Our target was a transcription elongation factor from Alphaproteobacteria, and the sequence shown may be only one domain of it.

Target sequence: MARGTVRMLLRHDLVAMAEVPLDDGRRADLMALDSRGNIIIVEIKVSRADLLGDAKWTDYLRSCDRFYWAIPAGFDTSPLDGEAFLPARTGVIVADRYDAAIVREAHTDPLSSAARKRNTLAFARRAGRRLIGLIDPEAGALS

The site was a shallow, mixed surface. Its floor was a strand of small nonpolar residues, Ala100, Ala101, Ile102 and Val103, with Val94 on a neighboring strand. Around it ran two loops, Ala73 to Asp76 and Asp96 to Asp99, and on one side sat a helix carrying Arg11 and His12. So a binder met grease in the middle and charge at the rim: acids at Asp76, Asp96 and Asp99, bases at Arg11 and Arg97.

The starting binder was an 85-residue minibinder that reached this surface with its fourth and fifth helices.

Starting design: GDAEKLYEILMKKNVSDEDVNEIVRLIKKYEGKELSKEDVEKVRKIVSDPDKKIYLQALAKDVKDEGDFVRHMMRVFLALIEEMQ

A model of the two together, with the target as the first chain:
């Protein structure tokens, strides 16, 4: 599911990376950036228990311009219309292992300049560490 | 052509047996895969499932202007078939 979501985001000029640490200690399942500095967070939910079990998900809204739920193709999306999931703010992605599509667009709530800088740096530093790990696995193990 | 016909099938409320057979033909033409009877029934279930239809329709709208639209959608069908194990 993450692979299909990343492929769809790239089609839309959004470069995504998995498991991005945020400054509040949380870790985004996927974070993506476009060429204009727009920041997207995607939280992957593979079951109803996943959806119901994350009471602190709204903390992610401080770190992105747009937020999407990603669920498997064939799952019922209607629970995500519930007030607890802020359907006026959040979008919905449906994905398989090959591709994905947006079935509800997210509202854009622009980040402050400070939050944008912090999250862009977090993404860039994580991307750099991952690249070093591919080139020099011993150096990547230190981080 | 094949792109317009596929898009029309994906947007139908009710998909016929002829439409299922057209998707099967397109999978063979674009991906070289001859589907078993079991897999043909999976295609029928995919195009009849309301939740999978929402996905396929949204995806088709996203990629319909790509030069490889038909091949792209056939790869998606193959992925959905595989997930129905």
């Amino acid at each position: 599911m993450a692979r299909g979501t990343v492929r769809m985001l790239l089609r839309h000029d959004l470069v995504a990376m998995a498991e991005v640490p945020l400054d509040d200690g949380r870790r985004a399942d996927l974070m993506a950036l476009d060429s204009r500095g727009n920041i997207i967070i995607v939280e992957i939910k593979v079951s109803r228990a996943d959806l119901l079990g994350d009471a602190k998900w709204t903390d992610y809204l401080r770190s992105c311009d747009r937020f999407y739920w990603a669920i498997p193709a064939g799952f019922d999306t209607s629970p995500l219309d519930g007030e607890a999931f802020l359907p006026a703010r959040t979008g919905v992605i449906v994905a398989d292992r090959y591709d994905a599509a947006i079935v509800r667009e997210a509202h854009t709530d622009p980040l402050s300049s400070a939050a944008r800088k912090r999250n862009t740096l977090a993404f860039a530093r994580r991307a750099g560490r991952r690249l070093i790990g591919l080139i020099d696995p011993e150096a990547g193990a230190l981080s | 052509g094949d792109a317009e016909k596929l898009y029309e099938i994906l947007m139908k409320k009710n998909v016929s047996d002829e439409d299922v057979n057209e998707i099967v033909r397109l999978i063979k033409k674009y991906e070289g895969k001859e589907l078993s009877k079991e897999d043909v029934e999976k295609v029928r279930k995919i195009v009849s499932d309301p939740d999978k239809k929402i996905y396929l329709q949204a995806l088709a709208k996203d990629v319909k202007d790509e030069g490889d639209f038909v091949r792209h959608m056939m790869r998606v069908f193959l992925a959905l078939i595989e997930e129905m194990q």

Nothing here was measured at the bench: the structures were computed, and every effect on binding is a prediction.

The first mutant carried one replacement, Tyr55 to Arg, on the binder's helix 4. Tyr55 lay at the center of the interface, packed on the target's Ala73, Val94, Asp96, Ala100 and Ala101, with hydrogen bonds to Asp96 and to the backbone of Asp99. The replacement was expected to reduce affinity severely, and the starting design remained the running best. The model could not place the mutant reliably, so its new contacts are unknown. A plausible reason is that a long, charged chain suited those small nonpolar residues poorly where an aromatic ring had rested.

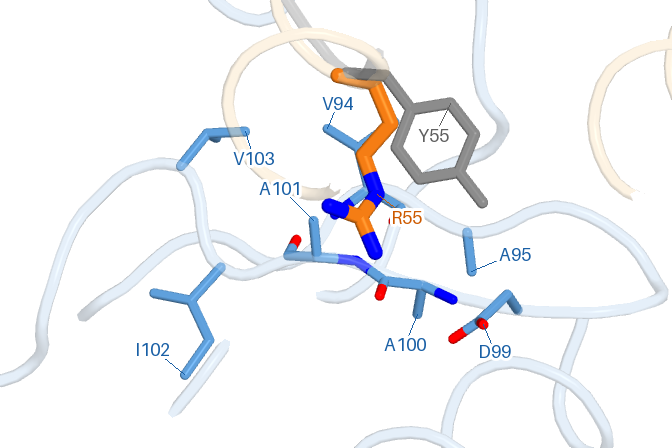
Tyr55 to Arg, with the old side chain in gray, the new one in orange, laid onto the earlier design's pose, and target residues including Val94, Ala100 and Ala101 in blue. Only one of the repeated predictions is pictured each time, with dashes for its possible hydrogen bonds; a bond that most other predictions lack is treated as absent in the text.

Next came a double mutant, Asp51 to Asn on helix 4 and Asp68 to Asn in a loop. Asp51 packed on the target's Gly74 and Phe75, with its negative charge close to that of Asp76; Asp68 had no lasting contact with the target. Together the replacements were expected to enhance affinity, and both were carried forward. Asn51 kept the packing and added a hydrogen bond to the backbone of Gly74, while Asn68 still touched nothing. Relief of the repulsion with Asp76 may have helped, but the two replacements were never separated.

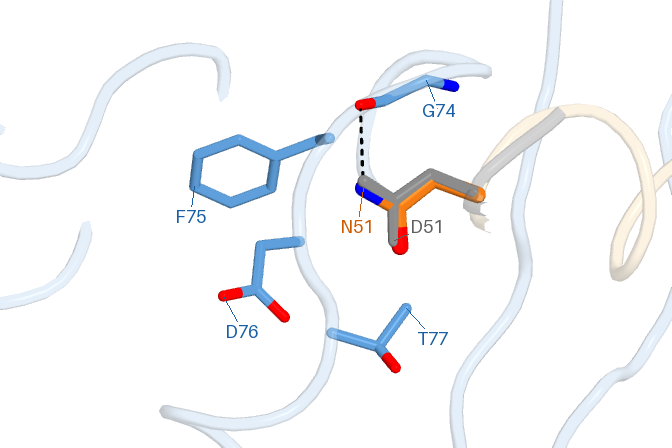
Asp51 to Asn beside target residues Gly74, Phe75 and Asp76.

The same position was then changed again, Asn51 to Thr. Asn51 was packing on Gly74 and Phe75 and hydrogen bonding to the Gly74 backbone. Affinity was expected to be reduced by this mutant, so Asn51 stayed. Thr51 still packed on both residues but had lost the hydrogen bond, the likeliest reason for the decline. Farther away, Leu80 also lost its packing on Asp96.

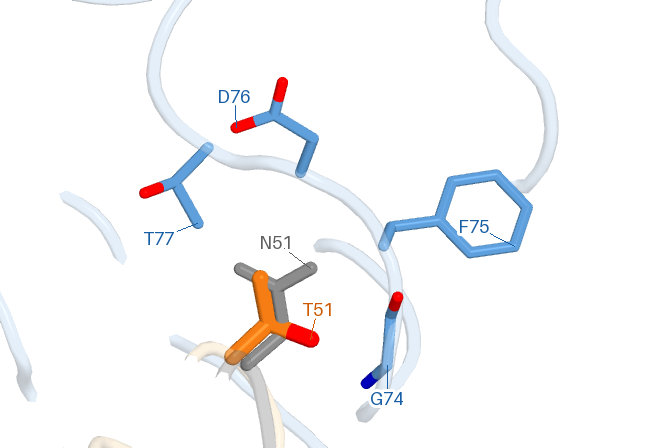
Asn51 to Thr beside target residues Gly74, Phe75 and Asp76.

Asp65 to Gly followed, in a binder loop where Asp65 made no steady contact with the target. The mutant was expected to leave affinity about where it was, and it was not adopted. Gly65 made no contact either, which fits a position outside the interface.

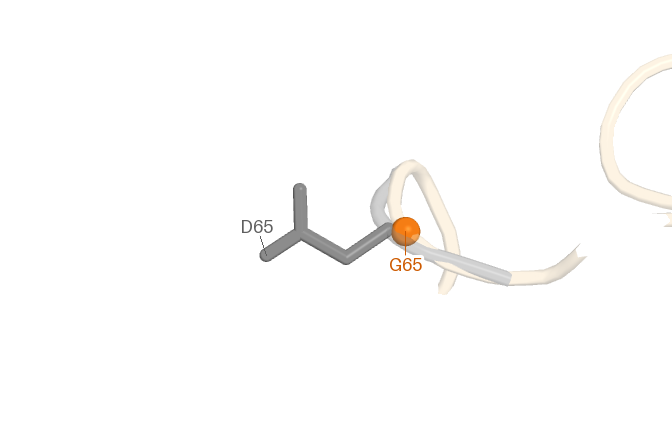
Asp65 to Gly, with no target residue close enough to be drawn.

Another double mutant combined Leu59 to Lys on helix 4 with Arg75 to Val on helix 5. Leu59 packed on the target's Asp99, and Arg75 on its Tyr98. No real change in affinity was expected, and the running best stood. Lys59 formed a salt bridge with Asp99, but it also sat near the like charge of Arg11; Val75 lost its hold on Tyr98. Binder residues Val63, Val76 and Leu80 lost packing too, while Glu66 gained a salt bridge with Arg11. Gains and losses may have roughly cancelled, though the pair cannot be untangled.

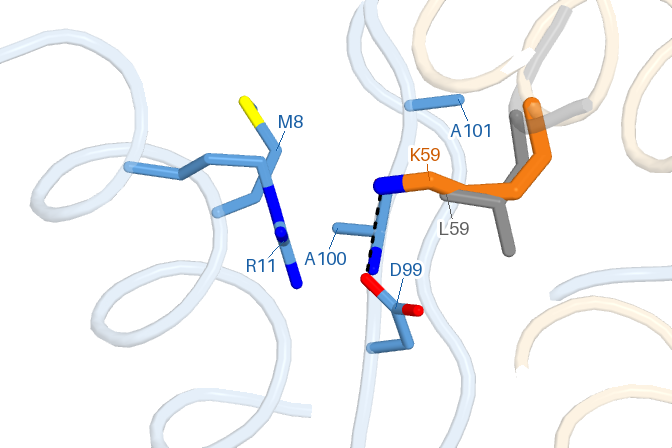
Leu59 to Lys beside target residues Arg11, Asp99 and Ala100.

Then Glu66 to His, in a loop, was paired with Arg75 to Tyr. Glu66 only grazed the target's Arg11, and Arg75 packed on Tyr98. This mutant was expected to reduce affinity, and neither replacement was kept. Tyr75 still packed on Tyr98, but His66 had no steady contact, and on helix 5 Leu80 and Glu83 lost their packing on Asp96, Glu83 also losing its hydrogen bond to the Arg97 backbone. Those losses may explain the result, but not which replacement caused them.

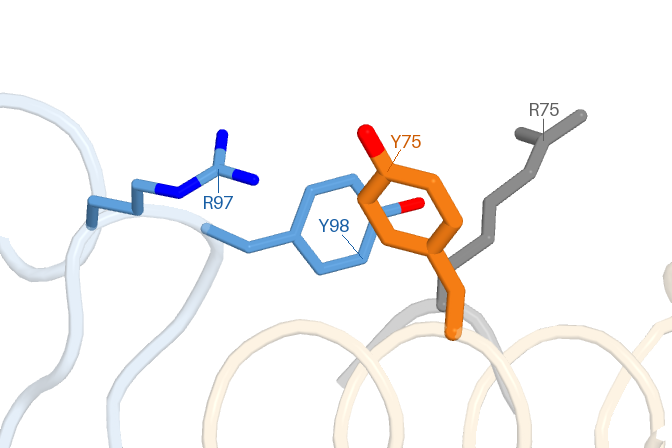
Arg75 to Tyr beside target residues Arg97 and Tyr98.

Ala58 to Val tested the middle of helix 4, where Ala58 lightly brushed the target's Ala101, Ile102 and Val103. Affinity was expected to hold steady, and Ala58 was retained. Val58 packed more firmly on Ala101, and Glu83 gained a salt bridge with Arg97, but Ile54 lost its packing on Val103. The added nonpolar contact was perhaps offset by that loss.

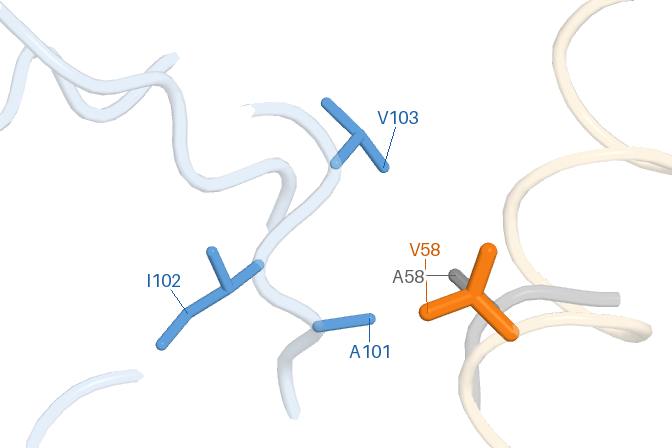
Ala58 to Val beside target residues Ala101, Ile102 and Val103.

One helical turn or so along, Val63 to Leu enlarged a side chain that packed on the target's Arg11. The larger residue was expected to reduce affinity, so Val63 stayed. Leu63 still packed on Arg11, and His72 even gained packing on Tyr98, while Glu83 lost its packing on Asp96. These contacts don't clearly explain the decline.

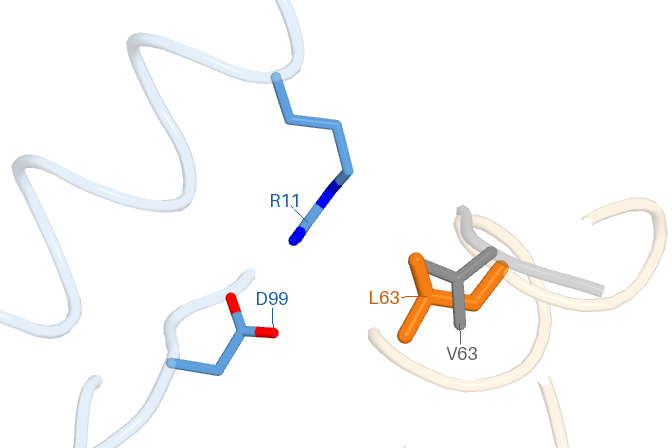
Val63 to Leu beside target residues Arg11 and Asp99.

Glu83 to Leu moved the question to helix 5. Glu83 packed on the target's Asp96 despite the like charges, and hydrogen bonded to the backbone of Arg97. A large reduction in affinity was expected from this mutant, and Glu83 was kept. Leu83 had no steady contact with the target, and Leu80 let go of Asp96 as well. A nonpolar side chain could not replace the lost hydrogen bond, which is the probable reason.

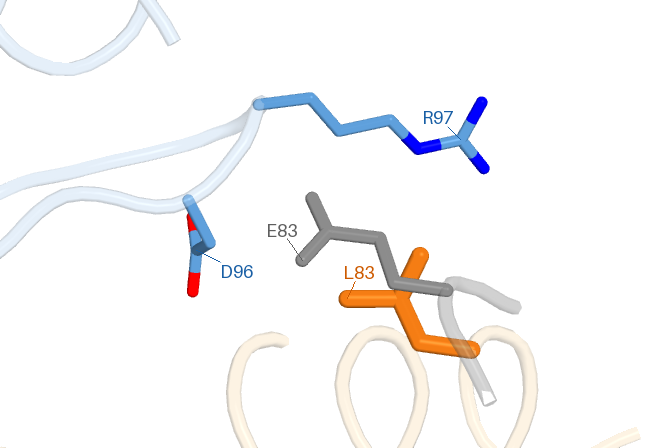
Glu83 to Leu beside target residues Asp96 and Arg97.

The next mutant joined Tyr55 to Pro with Ala58 to Arg. Tyr55 still held its central packing and its hydrogen bonds to Asp96 and the Asp99 backbone; Ala58 still brushed Ala101, Ile102 and Val103. Here too affinity was expected to be reduced severely, and the running best was unchanged. No reliable placement emerged, so no new contacts can be described. Proline tends to disrupt the middle of a helix, a likely contributor, but the share due to Arg58 is unknown.

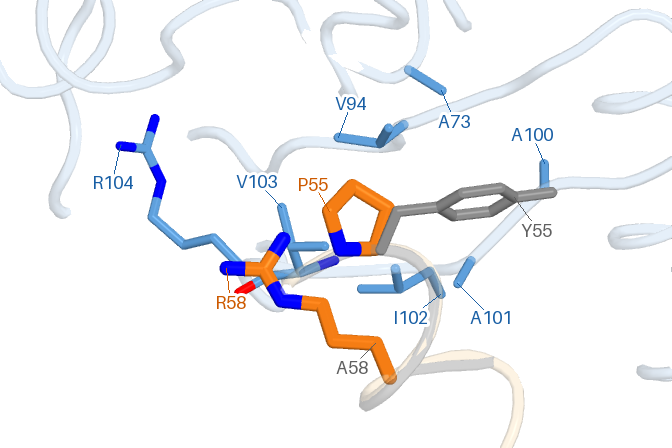
Tyr55 to Pro and Ala58 to Arg, laid onto the earlier design's pose beside target residues including Val94, Ala100 and Ala101.

Leu80 to Asn followed on helix 5, where Leu80 packed on the target's Asp96. The replacement was expected to enhance affinity, and Asn80 joined the running best. It hydrogen bonded to Asp96; Tyr55 gained packing on Asp99, and Glu83 no longer crowded Asp96. Perhaps a polar side chain simply suited an acidic neighbor better than a greasy one.

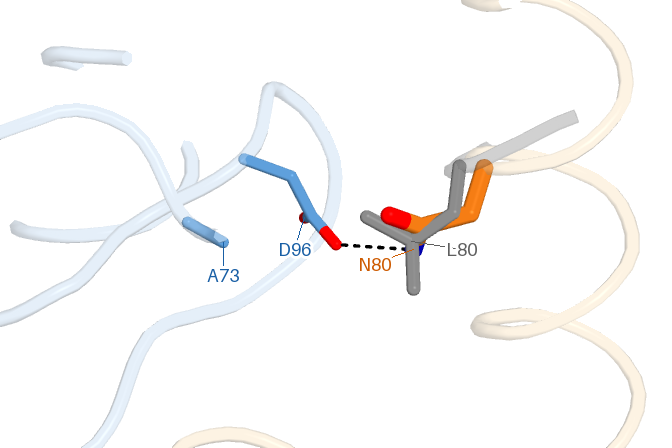
Leu80 to Asn beside target residues Ala73 and Asp96.

With Asn80 in place, Lys52 to Tyr was tried on helix 4. Lys52 packed on the target's Ala73 and Gly74. This mutant, too, was expected to enhance affinity, and Tyr52 was carried forward. It packed on the same two residues, while Asn51 gained packing on Asp76 and Asn80 on Asp96; Tyr55 gave up its packing on Asp99. An aromatic ring probably covered this small, uncharged patch better than a lysine chain.

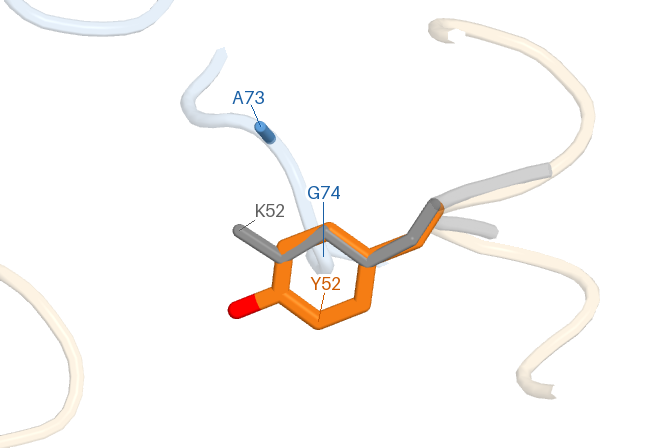
Lys52 to Tyr beside target residues Ala73 and Gly74.

Ile54 to Val trimmed a helix 4 side chain that packed on the target's Val103. Affinity was expected to stay much the same, and Ile54 remained. Val54 packed on Val103 as well, so one nonpolar residue seems to have stood in for another.

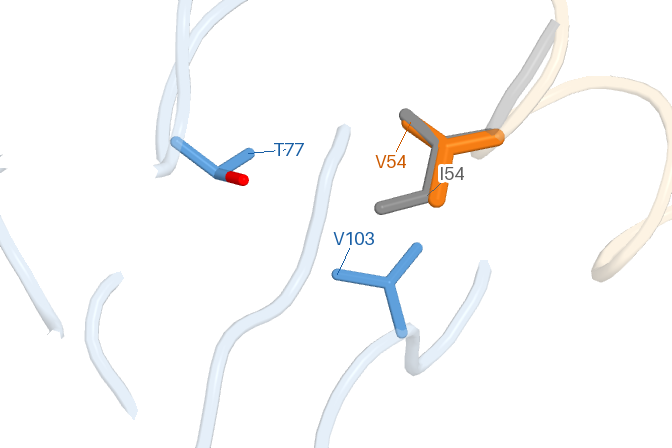
Ile54 to Val beside target residues Thr77 and Val103.

Glu83 came up again, now as Glu83 to Gln. In the running best it packed on Arg97 and hydrogen bonded to that residue's backbone. Little or no shift in affinity was expected, and Glu83 stayed. Gln83 only skimmed Asp96 and Arg97, so the contacts alone would have suggested a loss. Gln did remain polar, unlike the Leu tried earlier, which may be why it was tolerated.

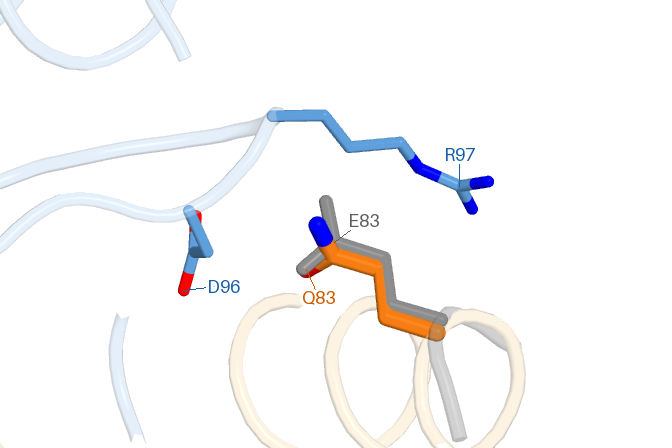
Glu83 to Gln beside target residues Asp96 and Arg97.

Arg75 to Ala cut back the side chain that packed on the target's Tyr98. It was expected to be neutral for affinity, and Arg75 was left in place. Ala75 still packed on Tyr98, suggesting that the long, charged chain added little.

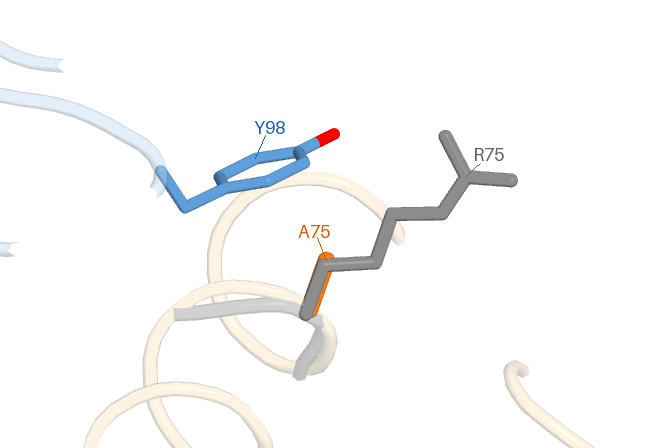
Arg75 to Ala beside target residue Tyr98.

Glu82 to Arg reversed a charge on helix 5, where Glu82 formed a salt bridge with the target's Arg97. Even so, affinity was expected to be essentially unaltered, and Glu82 was retained. Arg82 made no steady contact. With like charges now facing each other, the lost salt bridge had probably been worth little.

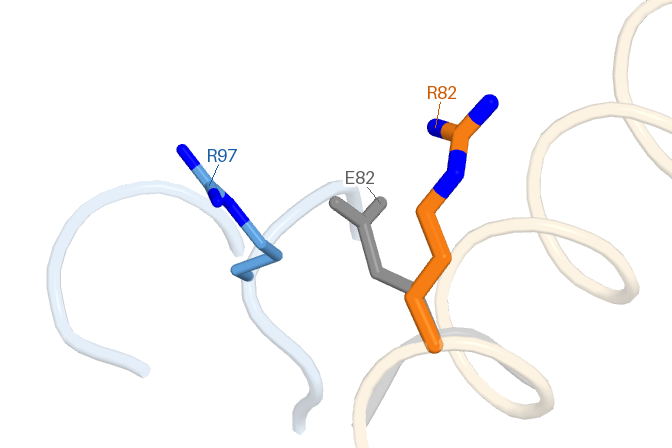
Glu82 to Arg beside target residue Arg97.

Asn80 to Leu was then combined with Glu82 to Asp. Asn80 hydrogen bonded to and packed on Asp96; Glu82 held its salt bridge with Arg97. The pair was expected to make no appreciable difference to affinity, and neither was adopted. Leu80 kept only the packing, while Asp82 kept the salt bridge and added packing on Arg97. Elsewhere, the backbone of Asn51 hydrogen bonded to that of Gly74, and Tyr55 bonded to the Ala100 backbone. Those gains may have made up for the lost Asn80 hydrogen bond, but the case for Asn80 became less certain.

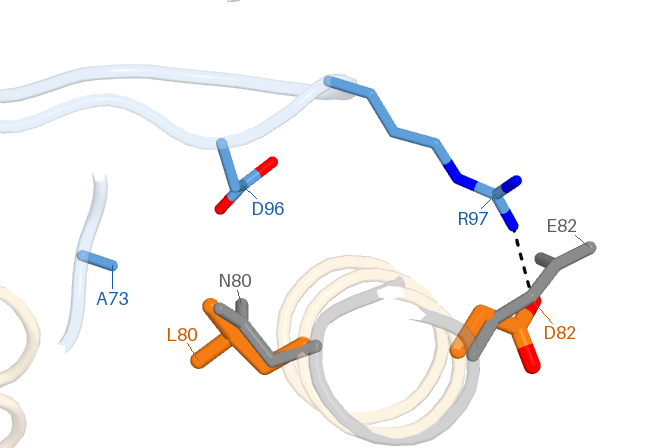
Asn80 to Leu and Glu82 to Asp beside target residues Ala73, Asp96 and Arg97.

The overall best was therefore the mutant that had taken up Asn51, Asn68, Asn80 and Tyr52. Compared with the starting design, it was expected to enhance affinity by a large margin, and its interface was modelled with confidence.

Final design: GDAEKLYEILMKKNVSDEDVNEIVRLIKKYEGKELSKEDVEKVRKIVSDPNYKIYLQALAKDVKDEGNFVRHMMRVFLANIEEMQ

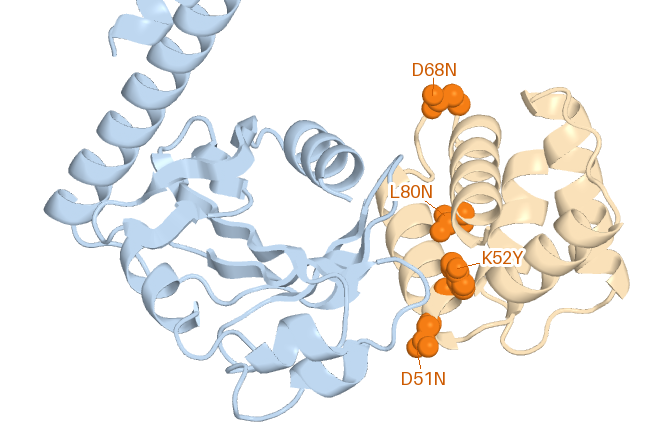
The whole final complex, with the target in pale blue, the binder in pale orange, and the side chains that differ from the start as orange spheres.

So what did this target want from a binder? Above all, the predictions favored Tyr at 55, an aromatic residue on the small nonpolar strand that could also hydrogen bond at the rim. Arg there was heavily penalized, as was Pro when paired with Arg58. Beside the Gly74 loop, they favored Asn at 51, uncharged near Asp76 and able to hydrogen bond to the backbone, and a broad aromatic at 52.

Along the nonpolar floor, Ile or Val served at 54, and Ala or Val at 58. Val was preferred to the larger Leu at 63, against Arg11. On helix 5, position 83 called for a polar side chain, Glu or Gln, and Leu was the one to avoid. Asn at 80 looked favorable facing Asp96, though Leu was tolerated there alongside Asp82.

Other positions were forgiving. Arg75 could shrink to Ala, and the salt bridge from Glu82 seemed dispensable. The predictions favored spending effort on the center and the Gly74 loop first, keeping acids away from Asp76, and not counting on every salt bridge at the rim to pay.